Student: The target is a DUF4390 domain-containing protein from Fibrobacter sp.: MRDGLLGLILFISHWLSPETGTARIGVEFLKDETQSYQFLCKFDIAWNRQLEQLVDAGIPLGFNILCFSDKSDSLQFTRTLLFDMVNFTYNFLDSNATSVNVSEKYKMVHLALRDFCKWKFSVSKDANLCRVEVTILPGMAKELNRVVDMSRVWGQQKIFYQFAPKEKLKVDSQRRSAKK

The starting design is a 75-residue minibinder: MKEIEKLIEAVGEGSEDSKNALKIALMRFKIARKAHELGLSPKKVKEVIDELTKILIESGGNFDEDKIFDYVESQ

Folding the sequences together gives this model.
């Protein structure tokens, strides 16, 4: 058995989340409001060439986003990245049971992804545990009436992140003070 | 070997119809890109894509890319 330093280095490398093929979620404390704490959710989508090709081909890339707490806080919407072949632009839609919100148009996919991969979530100050879930949705090739299983290309079906808001608030506040 | 074949393999259900549909969708992107590079108006781009999509579908995914691009360049 080779324990020593080399084994430790390989073990540490294994625990670091590689960007290729491994999507993840993080949160950042934004604002202390009167009745709630507001967090910024950040989605490391693990963008790859095959996802890019499918979106460019006109297949929508959709995710169901669900954020909730151990109290009554809940936020659910579908976010869908789209390519407009006629105008050669990207945008995305946020939809829920009552509304559809349309993003700005972007000339490049990486510009759209900067906004696509973040959203805000407010939780009551007495919440002890929060969970953020992101689930990839099937794509529809509308012109060809075909469903595409986007999870085969993304390599995952669902990811999640859990955090304690009060603990996250303490850590983020200390980090901001040290940073100035 | 080709990027398109790798994508088909990754996504493919295995059916010939699904593979051909993906080939057509990817060719539609190439058409749009070429039309945009040539500076065609959005109206003309839509007309070209719509017309060529009919041809792509009728071909069942067996089309000559060079002839498709020649058509776009003639617009």

How does it sit?

Tutor: The structures here are computed, and each effect reflects a model's assessment of the interface, not a measurement. The binder's first helix sets Leu7 against target Gln50, Gln53 and Leu54. Its second runs from target Arg146 and Leu144 to Phe83 and Phe88, while its third meets target Met85, Val86 and Leu144.

Student: Take the binder swaps arginine 33 to lysine, valine 45 to isoleucine and isoleucine 49 to leucine. The originals touch target Phe88, Val86 and Met85, respectively.

Tutor: Predicted binding is improved, so this variant becomes the parent, the design later swaps build on. Lys33 and Leu49 keep those partners, while Ile45 grazes target Met85 and Val86. The hydrophobic fit may be better, but no swap can be credited alone.

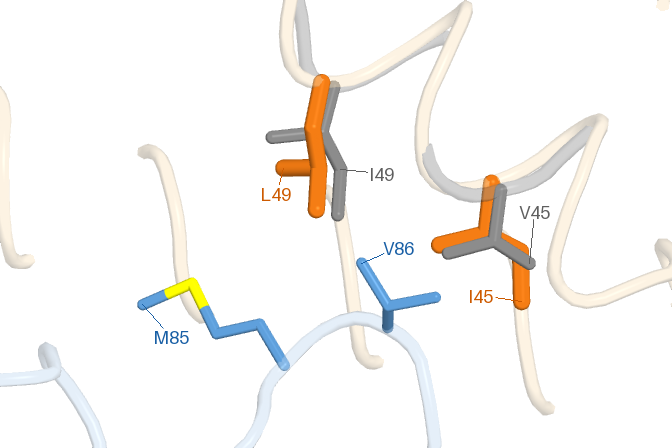
Valine 45 to isoleucine and isoleucine 49 to leucine, old side chains gray and new orange, with target Met85 and Val86 blue. Throughout, dashed lines are the polar contacts of just the one model drawn; the text goes by what most predictions agree on, which may be fewer bonds.

Student: What about glutamate 13 to serine, leucine 26 to phenylalanine and alanine 32 to isoleucine? Glu13, in a loop, has no steady partner; Leu26 touches target Gln53, and Ala32 target Met85.

Tutor: Predicted binding is greatly reduced. Phe26 adds target Leu54 and Ala57, and Ile32 reaches target Phe88, which binder Phe29 and Lys33 lose. Ile32 may crowd its neighbors away.

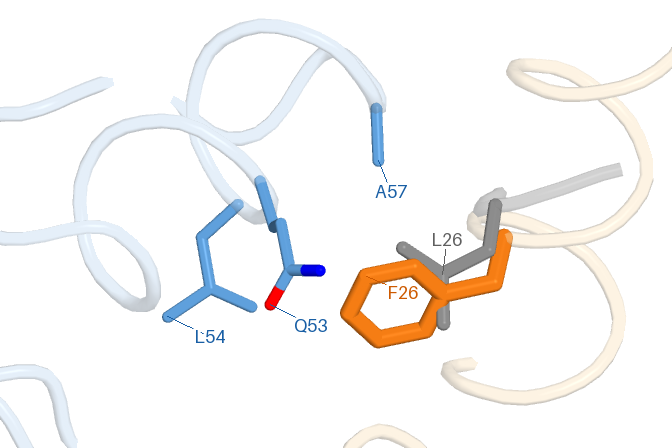
Leucine 26 to phenylalanine, with target Gln53, Leu54 and Ala57.

Student: And lysine 6 to threonine, phenylalanine 29 to tryptophan and histidine 36 to valine? Lys6 grazes target Gln50, Phe29 meets target Asp56, Phe83 and Phe88, and His36 shares Phe88.

Tutor: This variant has sharply reduced predicted binding. Thr6 and Val36 keep their partners, but Trp29 loses both target phenylalanines, suggesting that its larger ring fits poorly.

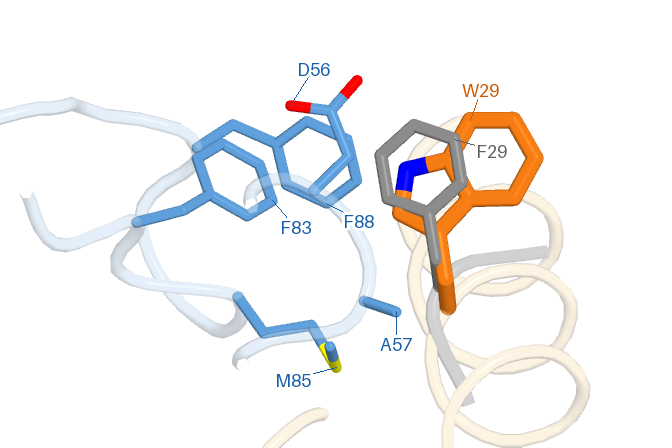
Phenylalanine 29 to tryptophan, with target Asp56, Phe83 and Phe88.

Student: Glu3 forms a salt bridge with target Arg49, and Leu26 touches target Gln53. What of glutamate 3 to glutamine with leucine 26 to methionine?

Tutor: Predicted binding is essentially unchanged, and the parent stays. The bridge goes, Met26 brushes target Leu54 and Ala57, and binder Thr53 gains target Glu143. The bridge may be dispensable, or its loss offset.

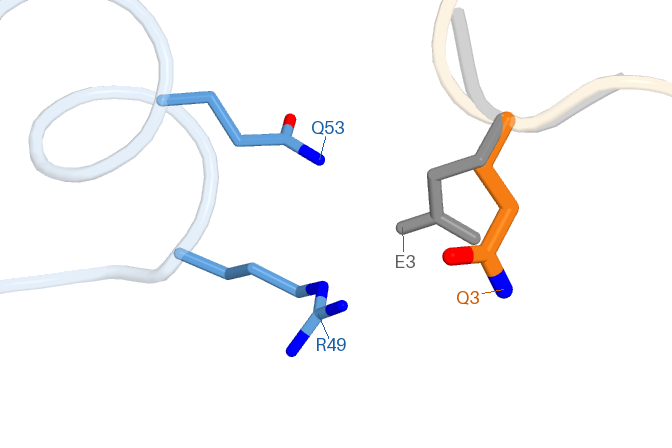
Glutamate 3 to glutamine, with target Arg49 and Gln53.

Student: How about phenylalanine 29 to tyrosine and lysine 33 to arginine, both positions resting on target Phe88?

Tutor: They leave predicted binding about unchanged. Both keep their partners, though Leu26 loses target Gln53. Tyrosine probably preserves the fit of a single aromatic ring.

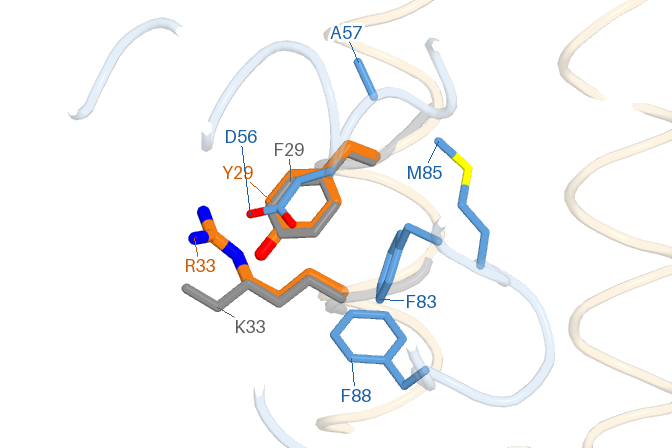
Phenylalanine 29 to tyrosine and lysine 33 to arginine, with target Asp56, Phe83 and Phe88.

Student: Consider glutamate 3 to asparagine and histidine 36 to leucine, whose partners are target Arg49 and Phe88.

Tutor: Predicted binding is again roughly unchanged. Asn3 grazes target Gln53 and Leu36 keeps Phe88. Salt bridges to target Arg49 and Arg146 vanish, and Phe29 leaves Phe88, so the contacts don't explain this tolerance.

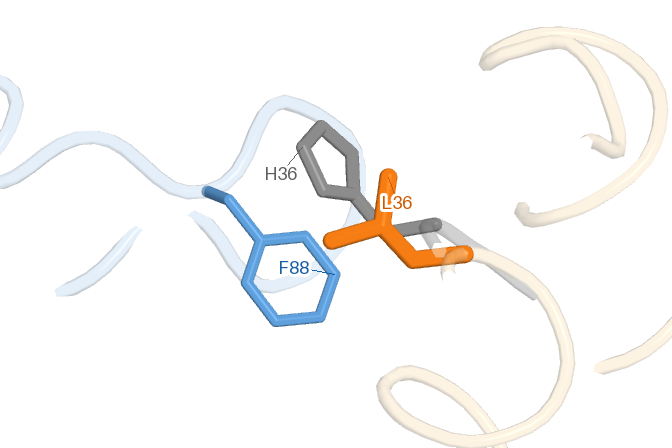
Histidine 36 to leucine, with target Phe88.

Student: And alanine 25 to arginine with phenylalanine 29 to methionine? Ala25 lightly touches target Ala57, Met85 and Leu144; Phe29 meets target Asp56, Phe83 and Phe88.

Tutor: Here predicted binding is greatly reduced. Arg25 hydrogen-bonds to the target backbone at Ala57 and Gly58 and pairs with target Glu143, where binder Arg28 loses its packing. Met29 misses both target rings. The polar gains apparently cannot replace that packing.

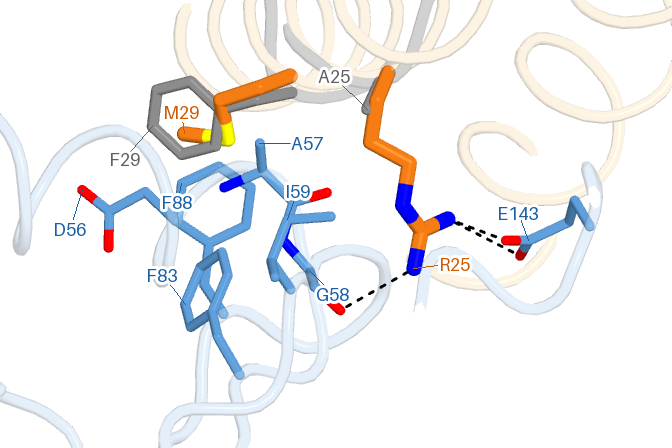
Alanine 25 to arginine and phenylalanine 29 to methionine, with target Ala57, Gly58, Phe83, Phe88 and Glu143.

Student: Ala10's backbone hydrogen-bonds to target Arg152, and His36 touches target Phe88. What follows from alanine 10 to aspartate and histidine 36 to isoleucine?

Tutor: Much reduced predicted binding. Both contacts persist, and although Leu26 loses target Gln53, that explains little. Aspartate and beta-branched isoleucine may suit these helical sites poorly.

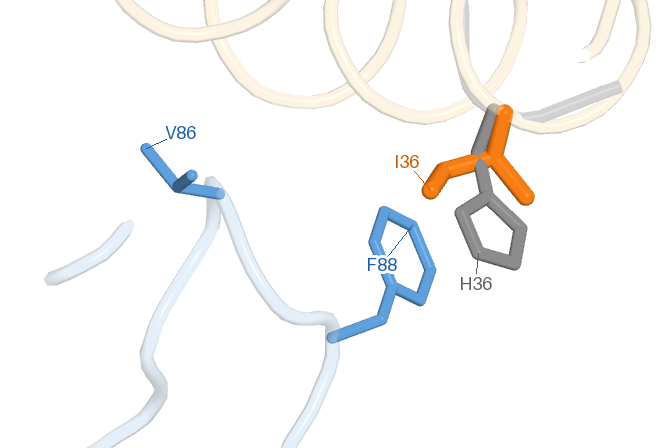
Histidine 36 to isoleucine, with target Val86 and Phe88, the old binder overlaid on the new pose.

Student: What about glutamate 13 to leucine, in the unengaged loop, and alanine 32 to arginine, against target Met85?

Tutor: Predicted binding is severely reduced. The binder cannot be placed reliably, so its contacts are unknown. Arginine may simply be too large there.

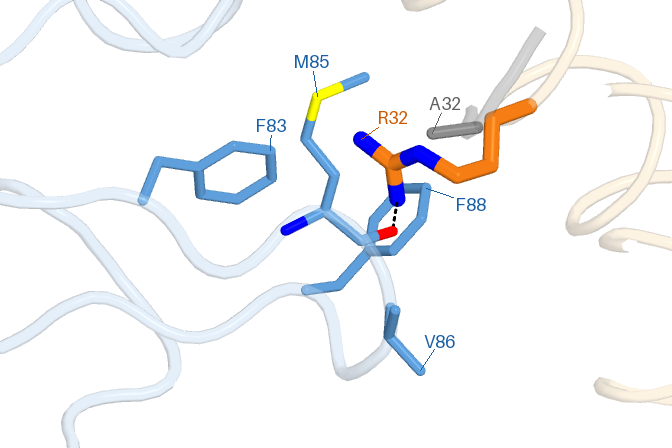
Alanine 32 to arginine, with target Met85 and Phe88.

Student: And leucine 7 to tyrosine with glutamate 13 to tryptophan? Leu7 lies against target Gln50, Gln53 and Leu54; Glu13 has no regular partner.

Tutor: The pair gives reduced predicted binding. Trp13 reaches target Val148, but Tyr7 loses Gln53, and Asp17 its bridge to target Arg146. The tyrosine might shift the first helix.

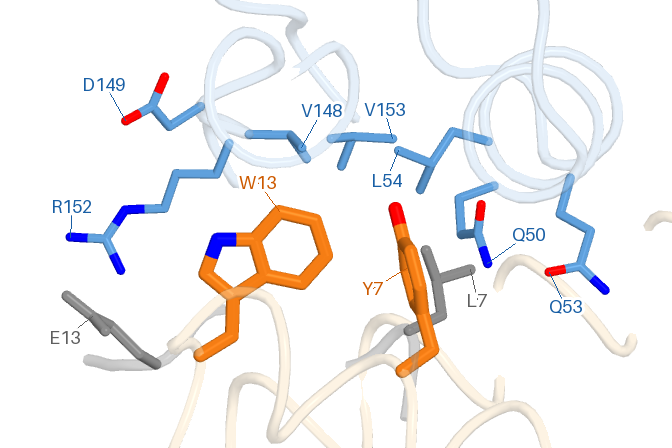
Leucine 7 to tyrosine and glutamate 13 to tryptophan, with target Gln50, Gln53, Leu54 and Val148.

Student: Suppose glutamate 13 to asparagine, in that loop, accompanies isoleucine 45 to phenylalanine, which starts out grazing target Met85 and Val86.

Tutor: Then predicted binding is strongly reduced. Asn13 stays unengaged, while Phe45 presses on both target residues. The contacts offer no clear cause.

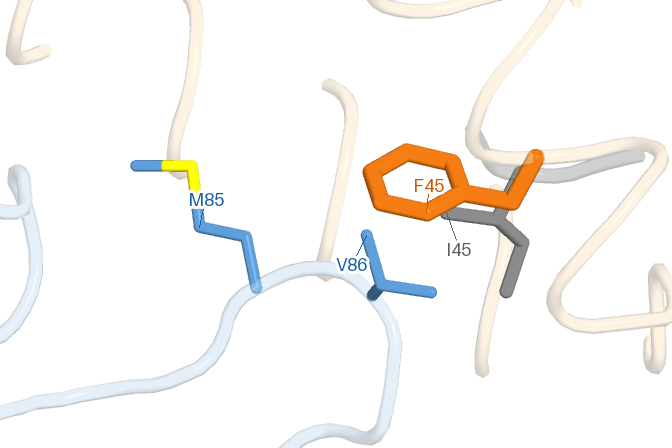
Isoleucine 45 to phenylalanine, with target Met85 and Val86.

Student: What of arginine 28 to histidine and proline 42 to aspartate? Arg28 lies on target Met85 and forms a salt bridge with target Glu143; Pro42 skims target Val86 and Asn87.

Tutor: Predicted binding is reduced by a wide margin. Asp42 touches Val86, and His28 keeps only Met85. Shorter and mostly neutral, histidine probably cannot replace arginine's bridge, though losing proline may also matter.

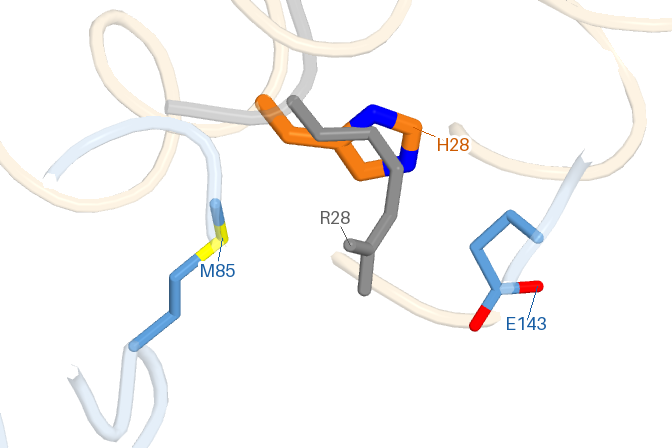
Arginine 28 to histidine, with target Met85 and Glu143.

Student: And alanine 25 to tryptophan, near target Ala57, Met85 and Leu144, with histidine 36 to phenylalanine, on target Phe88?

Tutor: They leave predicted binding greatly reduced. Trp25 meets target Ala141 and Leu144, and Phe36 keeps Phe88, but Asp17's bridge and Leu26's contact disappear. Bulk at 25 may push the second helix out of position.

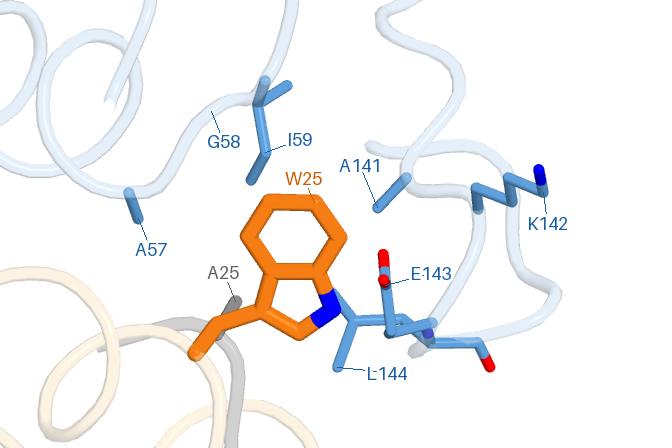
Alanine 25 to tryptophan, with target Ala57, Ala141 and Leu144.

Student: Lys6 grazes target Gln50, and Leu26 touches target Gln53. How do lysine 6 to glutamine and leucine 26 to phenylalanine fare?

Tutor: Predicted binding is improved, making this the parent. Gln6 has no steady partner, Phe26 spans target Gln53 and Ala57, and binder Leu22 gains target Val148. The ring plausibly covers the target helix better, suggesting that its companions caused the earlier Phe26 variant's decline.

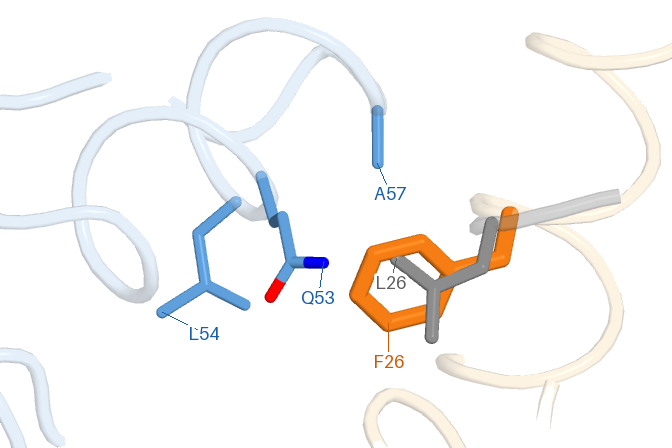
Leucine 26 to phenylalanine, with target Gln53, Leu54 and Ala57.

Student: What about alanine 32 to serine and threonine 53 to asparagine? In this parent they touch target Met85 and Glu143, respectively.

Tutor: With predicted binding practically unchanged, the parent stays. Ser32 hydrogen-bonds to the Met85 backbone, while Asn53 only skims Glu143. Small serine seems to fit, and gain and loss may cancel.

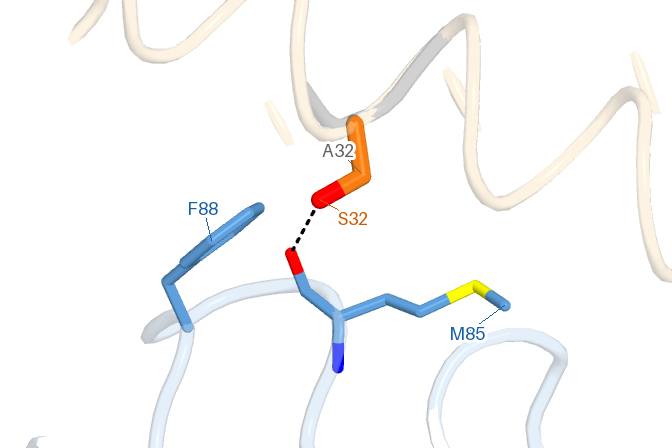
Alanine 32 to serine, with target Met85 and Phe88, the old binder overlaid on the new pose.

Student: And glutamate 13 to tryptophan with serine 18 to leucine? Glu13 now pairs with target Arg152 but lies near target Asp149; Ser18 brushes target Arg146 and Val147.

Tutor: This variant shows improved predicted binding and becomes the parent. Trp13 grazes Arg152, and Leu18 adds a light touch on target Val148, which binder Val11 and Leu22 lose. Relieving repulsion from Asp149 might help, but the contacts settle little, and Trp13 also appeared in the less favorable Tyr7 variant.

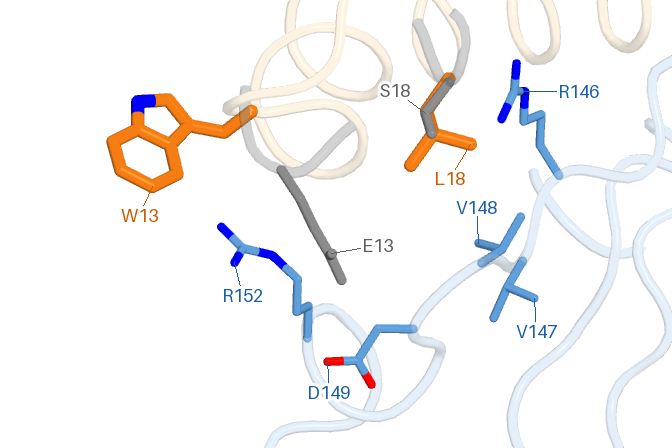
Glutamate 13 to tryptophan and serine 18 to leucine, with target Arg146, Val148, Asp149 and Arg152.

Student: Consider leucine 7 to histidine and leucine 49 to tyrosine. Leu7 meets target Gln50, Gln53 and Leu54, and Leu49 target Met85.

Tutor: Predicted binding is sharply reduced. His7 trades Gln53 and Leu54 for target Val153. Tyr49 keeps Met85, but Arg28 loses it, and Thr53 leaves target Glu143. Either polar ring could disturb packing that suits leucine.

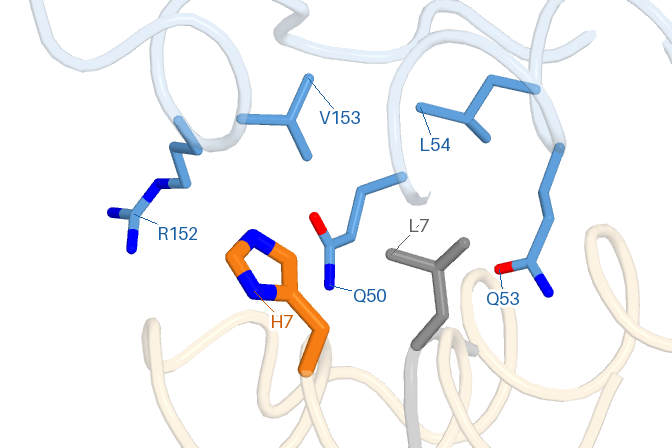
Leucine 7 to histidine, with target Gln50, Gln53, Leu54 and Val153.

Student: Which design comes out best?

Tutor: The current parent, with predicted binding greatly improved over the start and a confidently modelled interface: MKEIEQLIEAVGWGSEDLKNALKIAFMRFKIAKKAHELGLSPKKIKEVLDELTKILIESGGNFDEDKIFDYVESQ

It carries Gln6, Trp13, Leu18, Phe26, Lys33, Ile45 and Leu49.

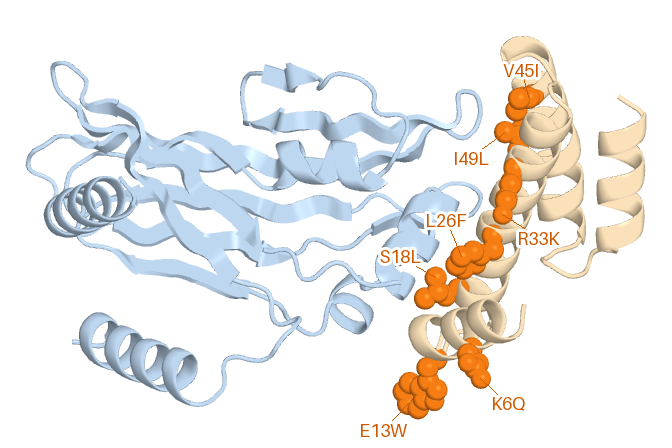
The final complex, target pale blue and binder pale orange, with side chains that differ from the start as orange spheres.

Student: So what does this target want from a binder?

Tutor: The swaps come in groups, so individual preferences are inferences. The predictions favor leucine at 7 and phenylalanine at 26 against the target helix around Gln53 and Leu54, and phenylalanine or tyrosine at 29 against target Phe83 and Phe88. They favor arginine at 28, spanning target Met85 and Glu143, and aliphatic side chains at 45 and 49 near Met85. Binder Ala21, Ile24 and Ile57 cover target Leu144, though no variant tests them.

Positions 25 and 32 appear best kept small, while the salt bridges from binder Glu3 and Asp17 look less essential. The predictions argue against rings at 7, 45 and 49, tryptophan or methionine at 29, and new contacts that come at the cost of the second helix's existing packing.